The target was an acetyltransferase from Betaproteobacteria, possibly a single domain of the enzyme. Its site was largely helical, an alanine-rich surface set among charged and polar side chains and bordered by loops and a strand.

Target sequence: MLFKFKSQAASDLIMLEADARRLLKIILDKDPVQGIVLAQDLPAAMARLEAAVAQDEATRKQRAAQNKPEEETAERADDGEAKLQEAVSLAQRAAPMLKLLKLSSAQGADVVWGV

Starting binder, a 124-residue nanobody: QVQLQESGGGLVQPGSSLRLSCAASGFTFSDADAHWVRQAPGKGPEWVSSIVRGGGEANYATSVKGRFSISRDNPSKTLYLQMNSLRPEDSAVYYCAAAATAEKGGIYRLKSYRGQGTQVTVSS

This is the structural model for those sequences.
Amino acid sequence: MLFKFKSQAASDLIMLEADARRLLKIILDKDPVQGIVLAQDLPAAMARLEAAVAQDEATRKQRAAQNKPEEETAERADDGEAKLQEAVSLAQRAAPMLKLLKLSSAQGADVVWGV
Amino acid sequence: QVQLQESGGGLVQPGSSLRLSCAASGFTFSDADAHWVRQAPGKGPEWVSSIVRGGGEANYATSVKGRFSISRDNPSKTLYLQMNSLRPEDSAVYYCAAAATAEKGGIYRLKSYRGQGTQVTVSS
Repeated sequence: MLFKFKSQAASDLIMLEADARRLLKIILDKDPVQGIVLAQDLPAAMARLEAAVAQDEATRKQRAAQNKPEEETAERADDGEAKLQEAVSLAQRAAPMLKLLKLSSAQGADVVWGV
Repeated sequence: QVQLQESGGGLVQPGSSLRLSCAASGFTFSDADAHWVRQAPGKGPEWVSSIVRGGGEANYATSVKGRFSISRDNPSKTLYLQMNSLRPEDSAVYYCAAAATAEKGGIYRLKSYRGQGTQVTVSS
């Protein structure tokens, strides 16, 4: 299932349901299938998403710094999927939404989805 | 009316401890993430600490980690900051802040609240 986010300031942002729900939970604490965030609240939406990105980056650095010898014997020879999930950071997944929020805030445009 | 009211600031010597309190009213405190922000003279605002609405996860700025402890008591609608081993560079006005989401008719409002601040001065 796809979510489509609309704003008069930008082209529609289309993303997979899982990605959209994750970002909405960060911004709204809920993952509604439809709604609107008013232009005046978009700076707060950006701030929440940026803070979550910064926290994710700090967590990734902490895990890397704690790469100790006993963790080095990696029984995580699980492939593919786990590595792909770790390779795609929250910063990368959030970037299109942050761009939409920034353009919309600058133009005084609301952000709408589920229409 | 939404209110956040800080208390517990004061003038102390380096190495002292202080406990700040923030009383919240006029919104559902248990639904909001809460923060402490400080502002020293001639500087911009600096984030100090945050605690999630459930109280289980807390985060700290590097400059205060290990010395400060944030906590909340949702039944009494109160946020706390325990400040230990205070240094002159901790001197600032400390603000309580909250971030909440409201919804009506599919319209999501992102509310940010900040108190009036309480002065902390650490001087020899």

All structures and outcomes here came from a prediction model, and real binding may differ. Numbering is sequential along each chain, without an antibody scheme.

CDR3 supplied most of the starting interface, while the binder's Arg53 in CDR2 formed a salt bridge with target Asp29. Each variant was made from, and compared with, the best design so far, called the incumbent.

## Variant 1: T101K/R109L

T101K/R109L was expected to reduce affinity greatly. In CDR3, Thr101 had hydrogen-bonded to the target's Leu28 backbone and Arg48, while Arg109 had paired with target Asp41. The variant could not be placed reliably. Lysine may have been repelled by Arg48, and leucine cannot form a salt bridge, so either change could have been responsible.

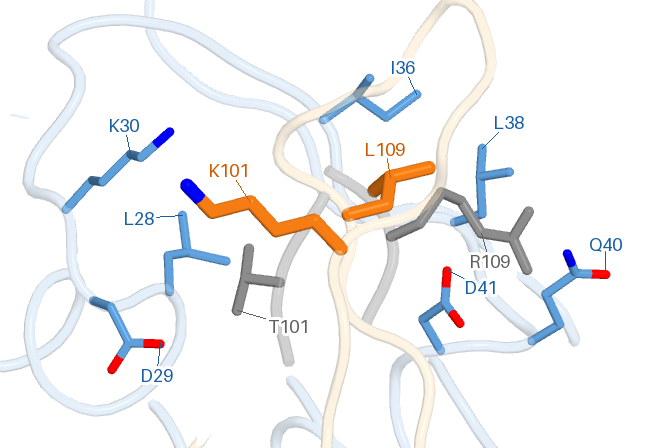
T101K/R109L overlaid on the earlier pose, with old side chains gray, new ones orange and target residues, including Leu28 and Asp41, blue. The close-ups each come from a single predicted structure, whose polar contacts are dashed; the description keeps to bonds found in a majority of the models.

## Variant 2: L110Y/K111P

Computed binding went down sharply with L110Y/K111P. Leu110 of CDR3 had rested against target Ala44, Ala45 and Arg48, whereas its neighbour Lys111 had no lasting contact. No dependable pose emerged. Tyrosine may have been too bulky for that surface, or proline may have distorted the loop.

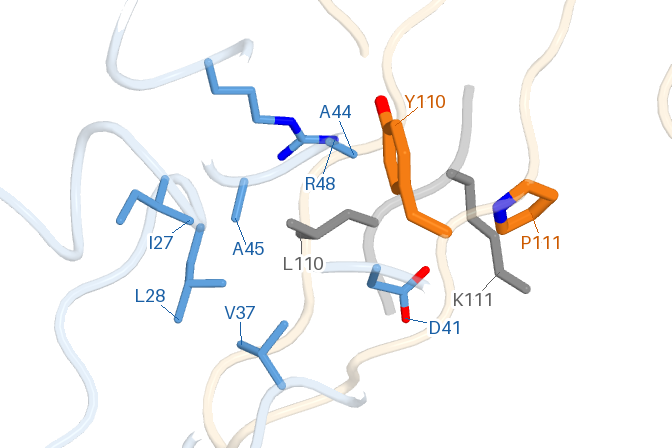
L110Y/K111P overlaid on the earlier pose, beside target Ala44, Ala45 and Arg48.

## Variant 3: Y108E/R109P

Y108E/R109P gave a far poorer predicted binder, with no trustworthy pose. The ring of CDR3's Tyr108 had lain against target Lys30 and Pro32, and the binder's Arg109 had reached target Leu38 and Asp41. Glutamate gave up the aromatic surface, while proline removed a positive charge and restricted the backbone. Each was a plausible cost.

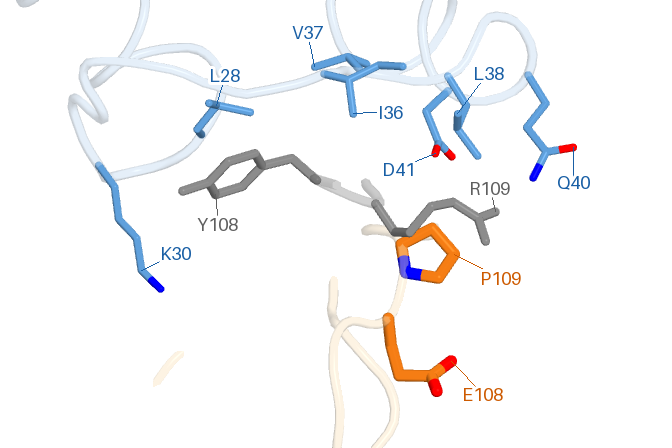
Y108E/R109P superimposed on the earlier pose, near target Lys30, Leu38 and Asp41.

## Variant 4: E57Y/T101K

The pair E57Y/T101K underperformed badly in silico. Glu57 in CDR2 had only grazed target Gln55, so Thr101 had more to lose. As in the first variant, the binder's position became uncertain, which cast suspicion on the shared lysine without isolating it.

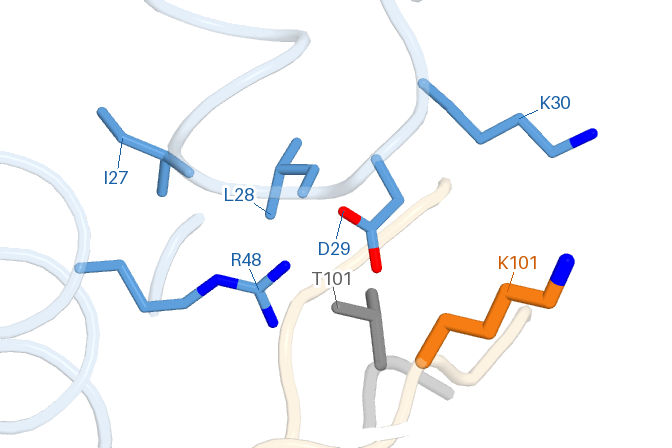
T101K with target Leu28, Asp29 and Arg48.

## Variant 5: A58T/A99P

A58T/A99P was expected to enhance affinity and became the incumbent. In CDR3, Ala99 had merely brushed target Arg48; Pro99 lay against both Ala44 and Arg48 and hydrogen-bonded to the latter through its backbone. Thr58 in CDR2 lightly touched target Gln55.

Elsewhere, the binder's His35, Pro45 and Asn59 gained contacts with target Arg48, Pro43 and Gln55 respectively, while Leu110 of CDR3 parted from Arg48. Neither change could be credited alone.

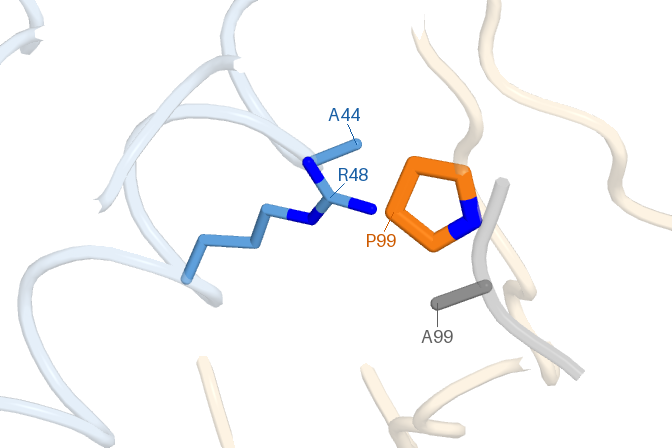
A99P beside target Ala44 and Arg48.

## Variant 6: V52K/A102I

With V52K/A102I, computed binding went up, and both changes were carried forward. Neither position 52 in CDR2 nor position 102 in CDR3 consistently touched the target, before or after, so the contacts did not explain the gain.

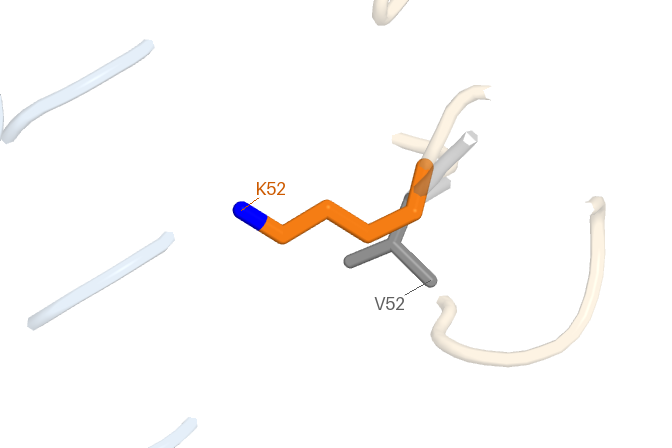
V52K, with no target residue near enough to be drawn.

## Variant 7: T58H/A100E

T58H/A100E outperformed the incumbent in silico and replaced it. His58 in CDR2 gave up threonine's faint contact with target Gln55, and the binder's Asn59 lost its packing against target Ala51. Glu100 in CDR3 only skimmed target Arg48, as alanine had. Charge attraction was conceivable, but no salt bridge appeared and the cause remained unclear.

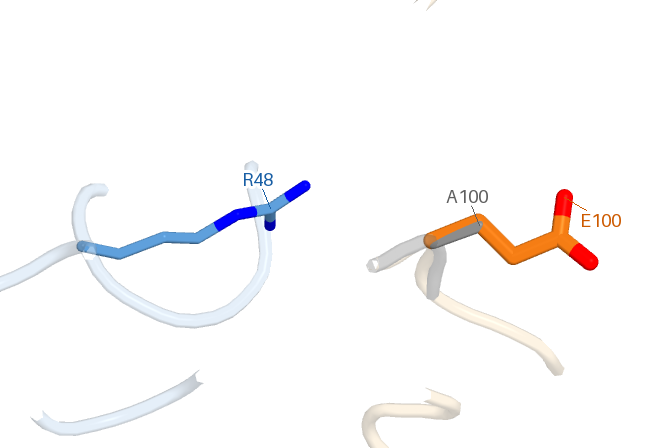
A100E next to target Arg48.

## Variant 8: S50G/I107L

S50G/I107L made a much poorer predicted binder. Leu107 in CDR3 kept isoleucine's contacts with target Gln34 and Gly35, while Gly50 in CDR2 lost serine's light touch on target Ala47 and Ala51. The binder's His35 and Ser112 also lost packing against target Arg48 and Asp41 respectively, suggesting that these modest changes had loosened other parts of the interface.

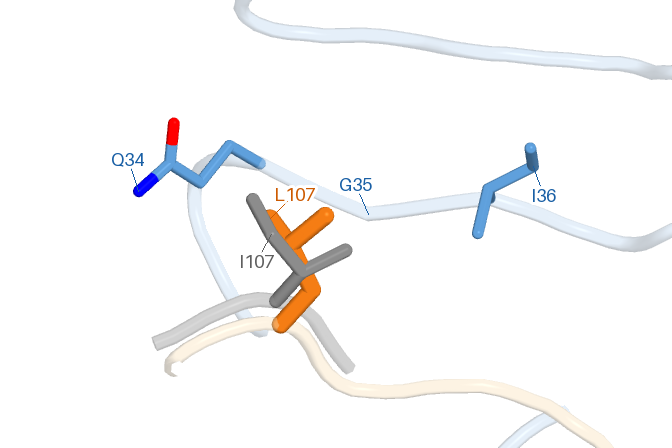
I107L with target Gln34, Gly35 and Ile36.

## Variant 9: E100Y/L110Y

A large reduction in affinity was expected from E100Y/L110Y. In the incumbent's CDR3, Glu100 was peripheral, but Leu110 sat among target Leu28, Val37, Ala44 and Ala45. The variant found no convincing placement. That nonpolar patch probably suited leucine better than a longer, hydroxyl-bearing ring, although Tyr100 may also have contributed.

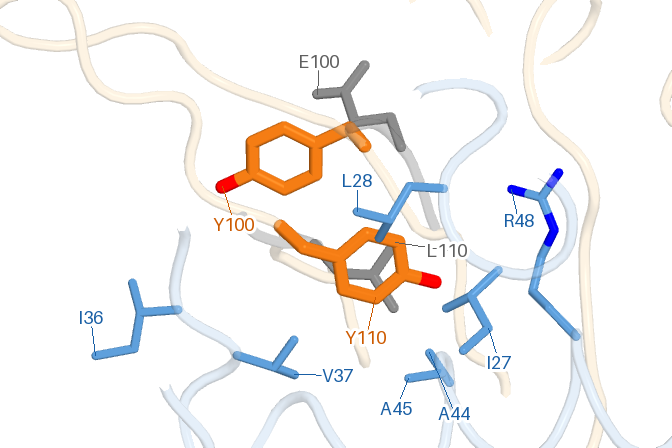
E100Y/L110Y with target Leu28, Val37, Ala44, Ala45 and Arg48.

## Variant 10: E57N/Y108D

E57N/Y108D sent computed binding steeply down and left the pose unresolved. The binder's Glu57 had leaned on target Gln55, and its Tyr108 had covered target Lys30 and Pro32 while sharing a backbone hydrogen bond with target Ile36. Aspartate's possible attraction to the lysine apparently did not offset what the two changes cost.

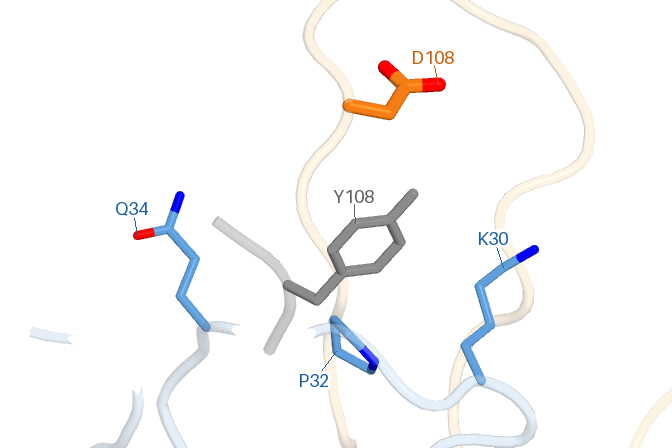
Y108D overlaid on the earlier pose, near target Lys30, Pro32 and Gln34.

## Variant 11: S50K/E100L

In silico, S50K/E100L underperformed by a wide margin. The binder's Ser50 had lain just within reach of target Ala47 and Ala51, and its Glu100 near target Arg48. A long, charged lysine may not have fitted against the alanines, but there was no reliable pose to confirm this.

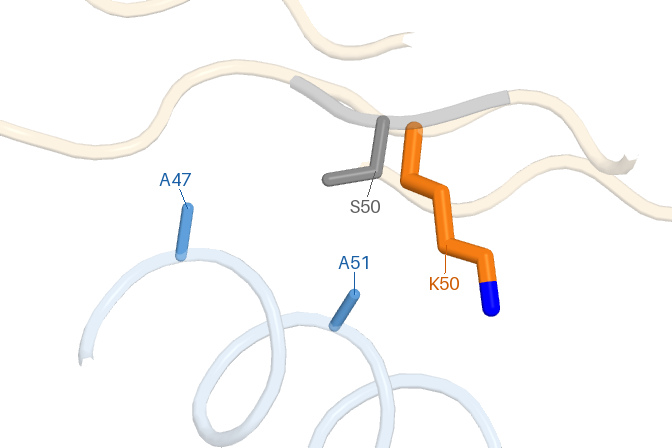
S50K beside target Ala47 and Ala51.

## Variant 12: P99A/E100A

P99A/E100A, which restored two starting CDR3 residues, gave a better predicted binder and the next incumbent. Both alanines touched the target only lightly, and proline's backbone hydrogen bond disappeared. However, the binder's Asp33 in CDR1 gained a salt bridge with target Arg48, and its Arg53 regained one with target Asp29. Binder His35 moved from target Arg48 to Ala44, while binder Pro45 lost contacts.

Removing Glu100 may have freed the arginine to pair with Asp33. Evidently Pro99 and Glu100 were dispensable together, although each had arrived in an improved variant.

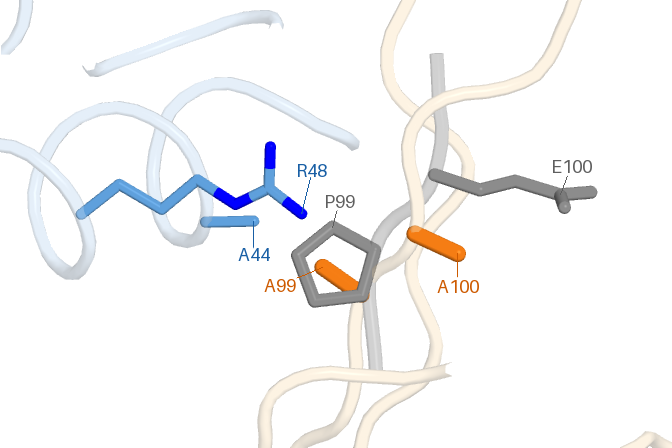
P99A/E100A with target Ala44 and Arg48.

## Variant 13: E57S/N59L

E57S/N59L was expected to reduce affinity substantially. In CDR2, the shorter Ser57 kept only a trace of the contact with target Gln55, and Leu59 retained target Ala51 and Gln55 but lost Ala54. The binder's Thr101 also lost its hydrogen bonds to target Asp29 and Arg48, and its His35 left target Ala44. Extra packing by CDR3's Ile107 and Tyr108 seemingly could not compensate.

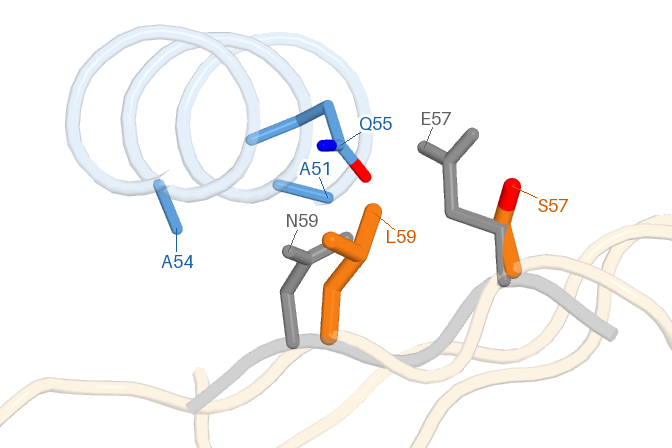
E57S/N59L alongside target Ala51, Ala54 and Gln55.

## Variant 14: A100S/R109N

Computed binding fell a long way with A100S/R109N, and no credible pose was found. Both CDR3 positions had been marginal in the incumbent, Ala100 near target Arg48 and Arg109 near target Leu28, Ile36 and Leu38. Such faint contacts did not account for the loss.

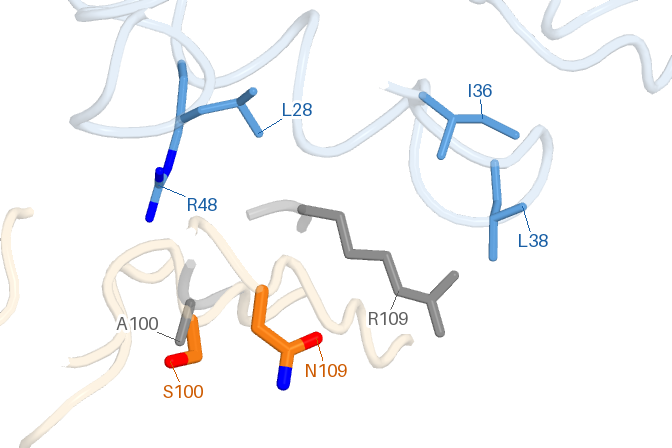
A100S/R109N laid onto the earlier pose, with target Leu28, Ile36, Leu38 and Arg48.

## Variant 15: R109Y/L110Y

R109Y/L110Y strongly underperformed in silico. Both CDR3 rings found partners: Tyr109 met target Ile36, and Tyr110 lay against target Leu28, Val37, Ala44 and Ala45, adding a backbone hydrogen bond to Ile36. Yet the binder's Thr101 again lost its bonds to target Asp29 and Arg48, and its His35 left target Ala44. Accommodating the rings may have sacrificed more valuable interactions.

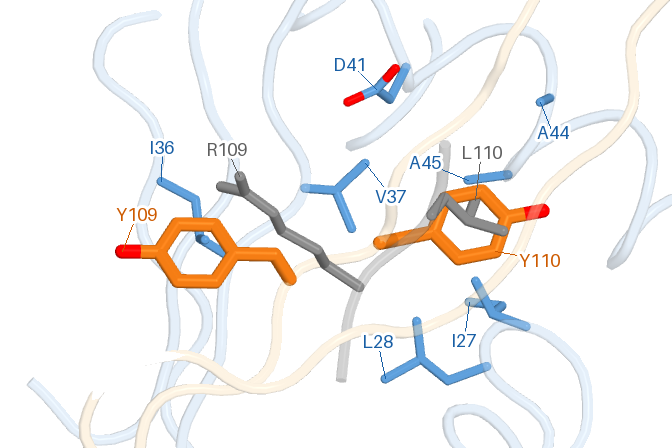
R109Y/L110Y among target Leu28, Ile36, Val37, Ala44 and Ala45.

## Variant 16: D33Y/Y108D

D33Y/Y108D produced a far poorer predicted binder whose placement was uncertain. The changes removed both the CDR1 carboxylate that had paired with target Arg48 and the CDR3 ring that had rested on target Lys30. Their individual costs could not be separated.

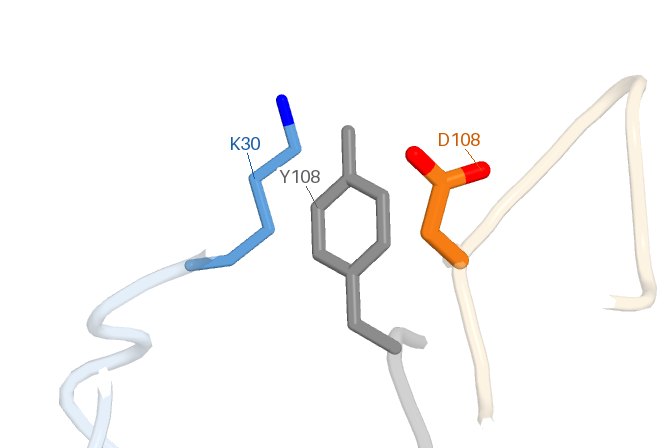
Y108D superimposed on the earlier pose, beside target Lys30.

## Variant 17: G54D/Y108W

For G54D/Y108W, affinity was expected to drop greatly. Trp108 in CDR3 reached target Pro32 as well as Lys30, while position 54 in CDR2 still made no stable contact. The pose shifted, however, separating the binder's His35 from target Ala44 and breaking the bond from its Thr101 to target Asp29. Either the larger ring or the loss of glycine's flexibility could have caused this.

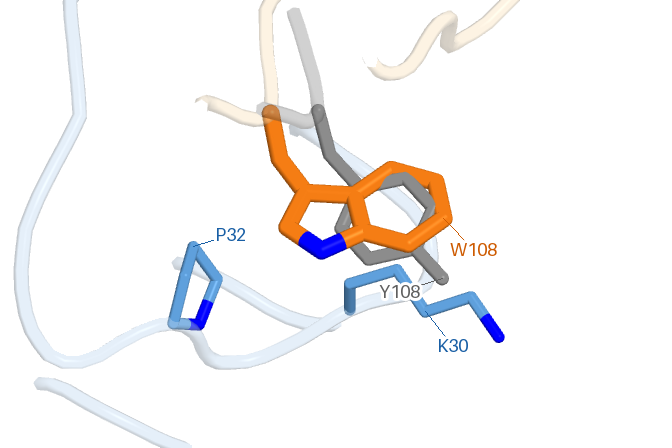
Y108W with target Lys30 and Pro32.

## What the predictions favored

The best design was variant 12: QVQLQESGGGLVQPGSSLRLSCAASGFTFSDADAHWVRQAPGKGPEWVSSIKRGGGEHNYATSVKGRFSISRDNPSKTLYLQMNSLRPEDSAVYYCAAAATIEKGGIYRLKSYRGQGTQVTVSS

It differed from the start by V52K/A58H/A102I and was a far better predicted binder. None of these residues held a steady contact with the target, so their benefit was presumably indirect.

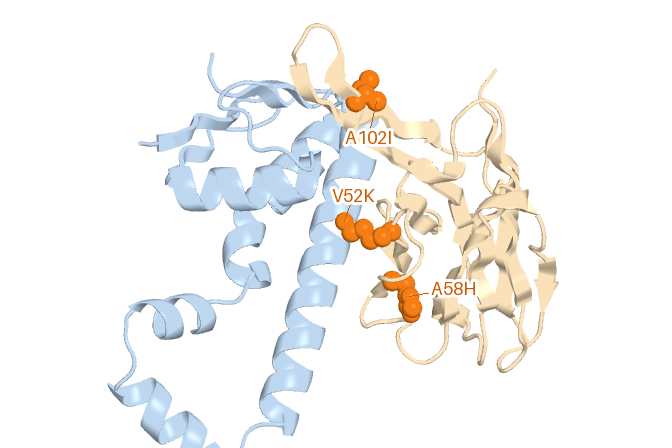
The final complex, with the target pale blue, the binder pale orange and side chains that differ from the start as orange spheres.

The predictions favored polar partners for the target's charges. The binder's acidic Asp33 met target Arg48, and its basic Arg53 met target Asp29, despite lying near the like-charged Arg48. Its small, hydroxyl-bearing Thr101 bonded to both target residues and the Leu28 backbone, while its Ser112 bonded to target Asp41.

The target's alanine-rich surface was covered by the binder's aliphatic Leu110 and the rings of its His35 and framework Trp47. At the edges, the binder's polar Glu57 and Asn59 lay against target Gln55, and its aromatic Tyr108 against target Lys30.

Because changes came in pairs, the warnings remained inferences. The predictions disfavored binders with lysine at 101, tyrosine at 110, or an acid or tryptophan at 108, and every variant that replaced Ser50, Glu57 or Arg109. Above all, they favored preserving the polar network around target Asp29 and Arg48 over adding bulk for extra contact.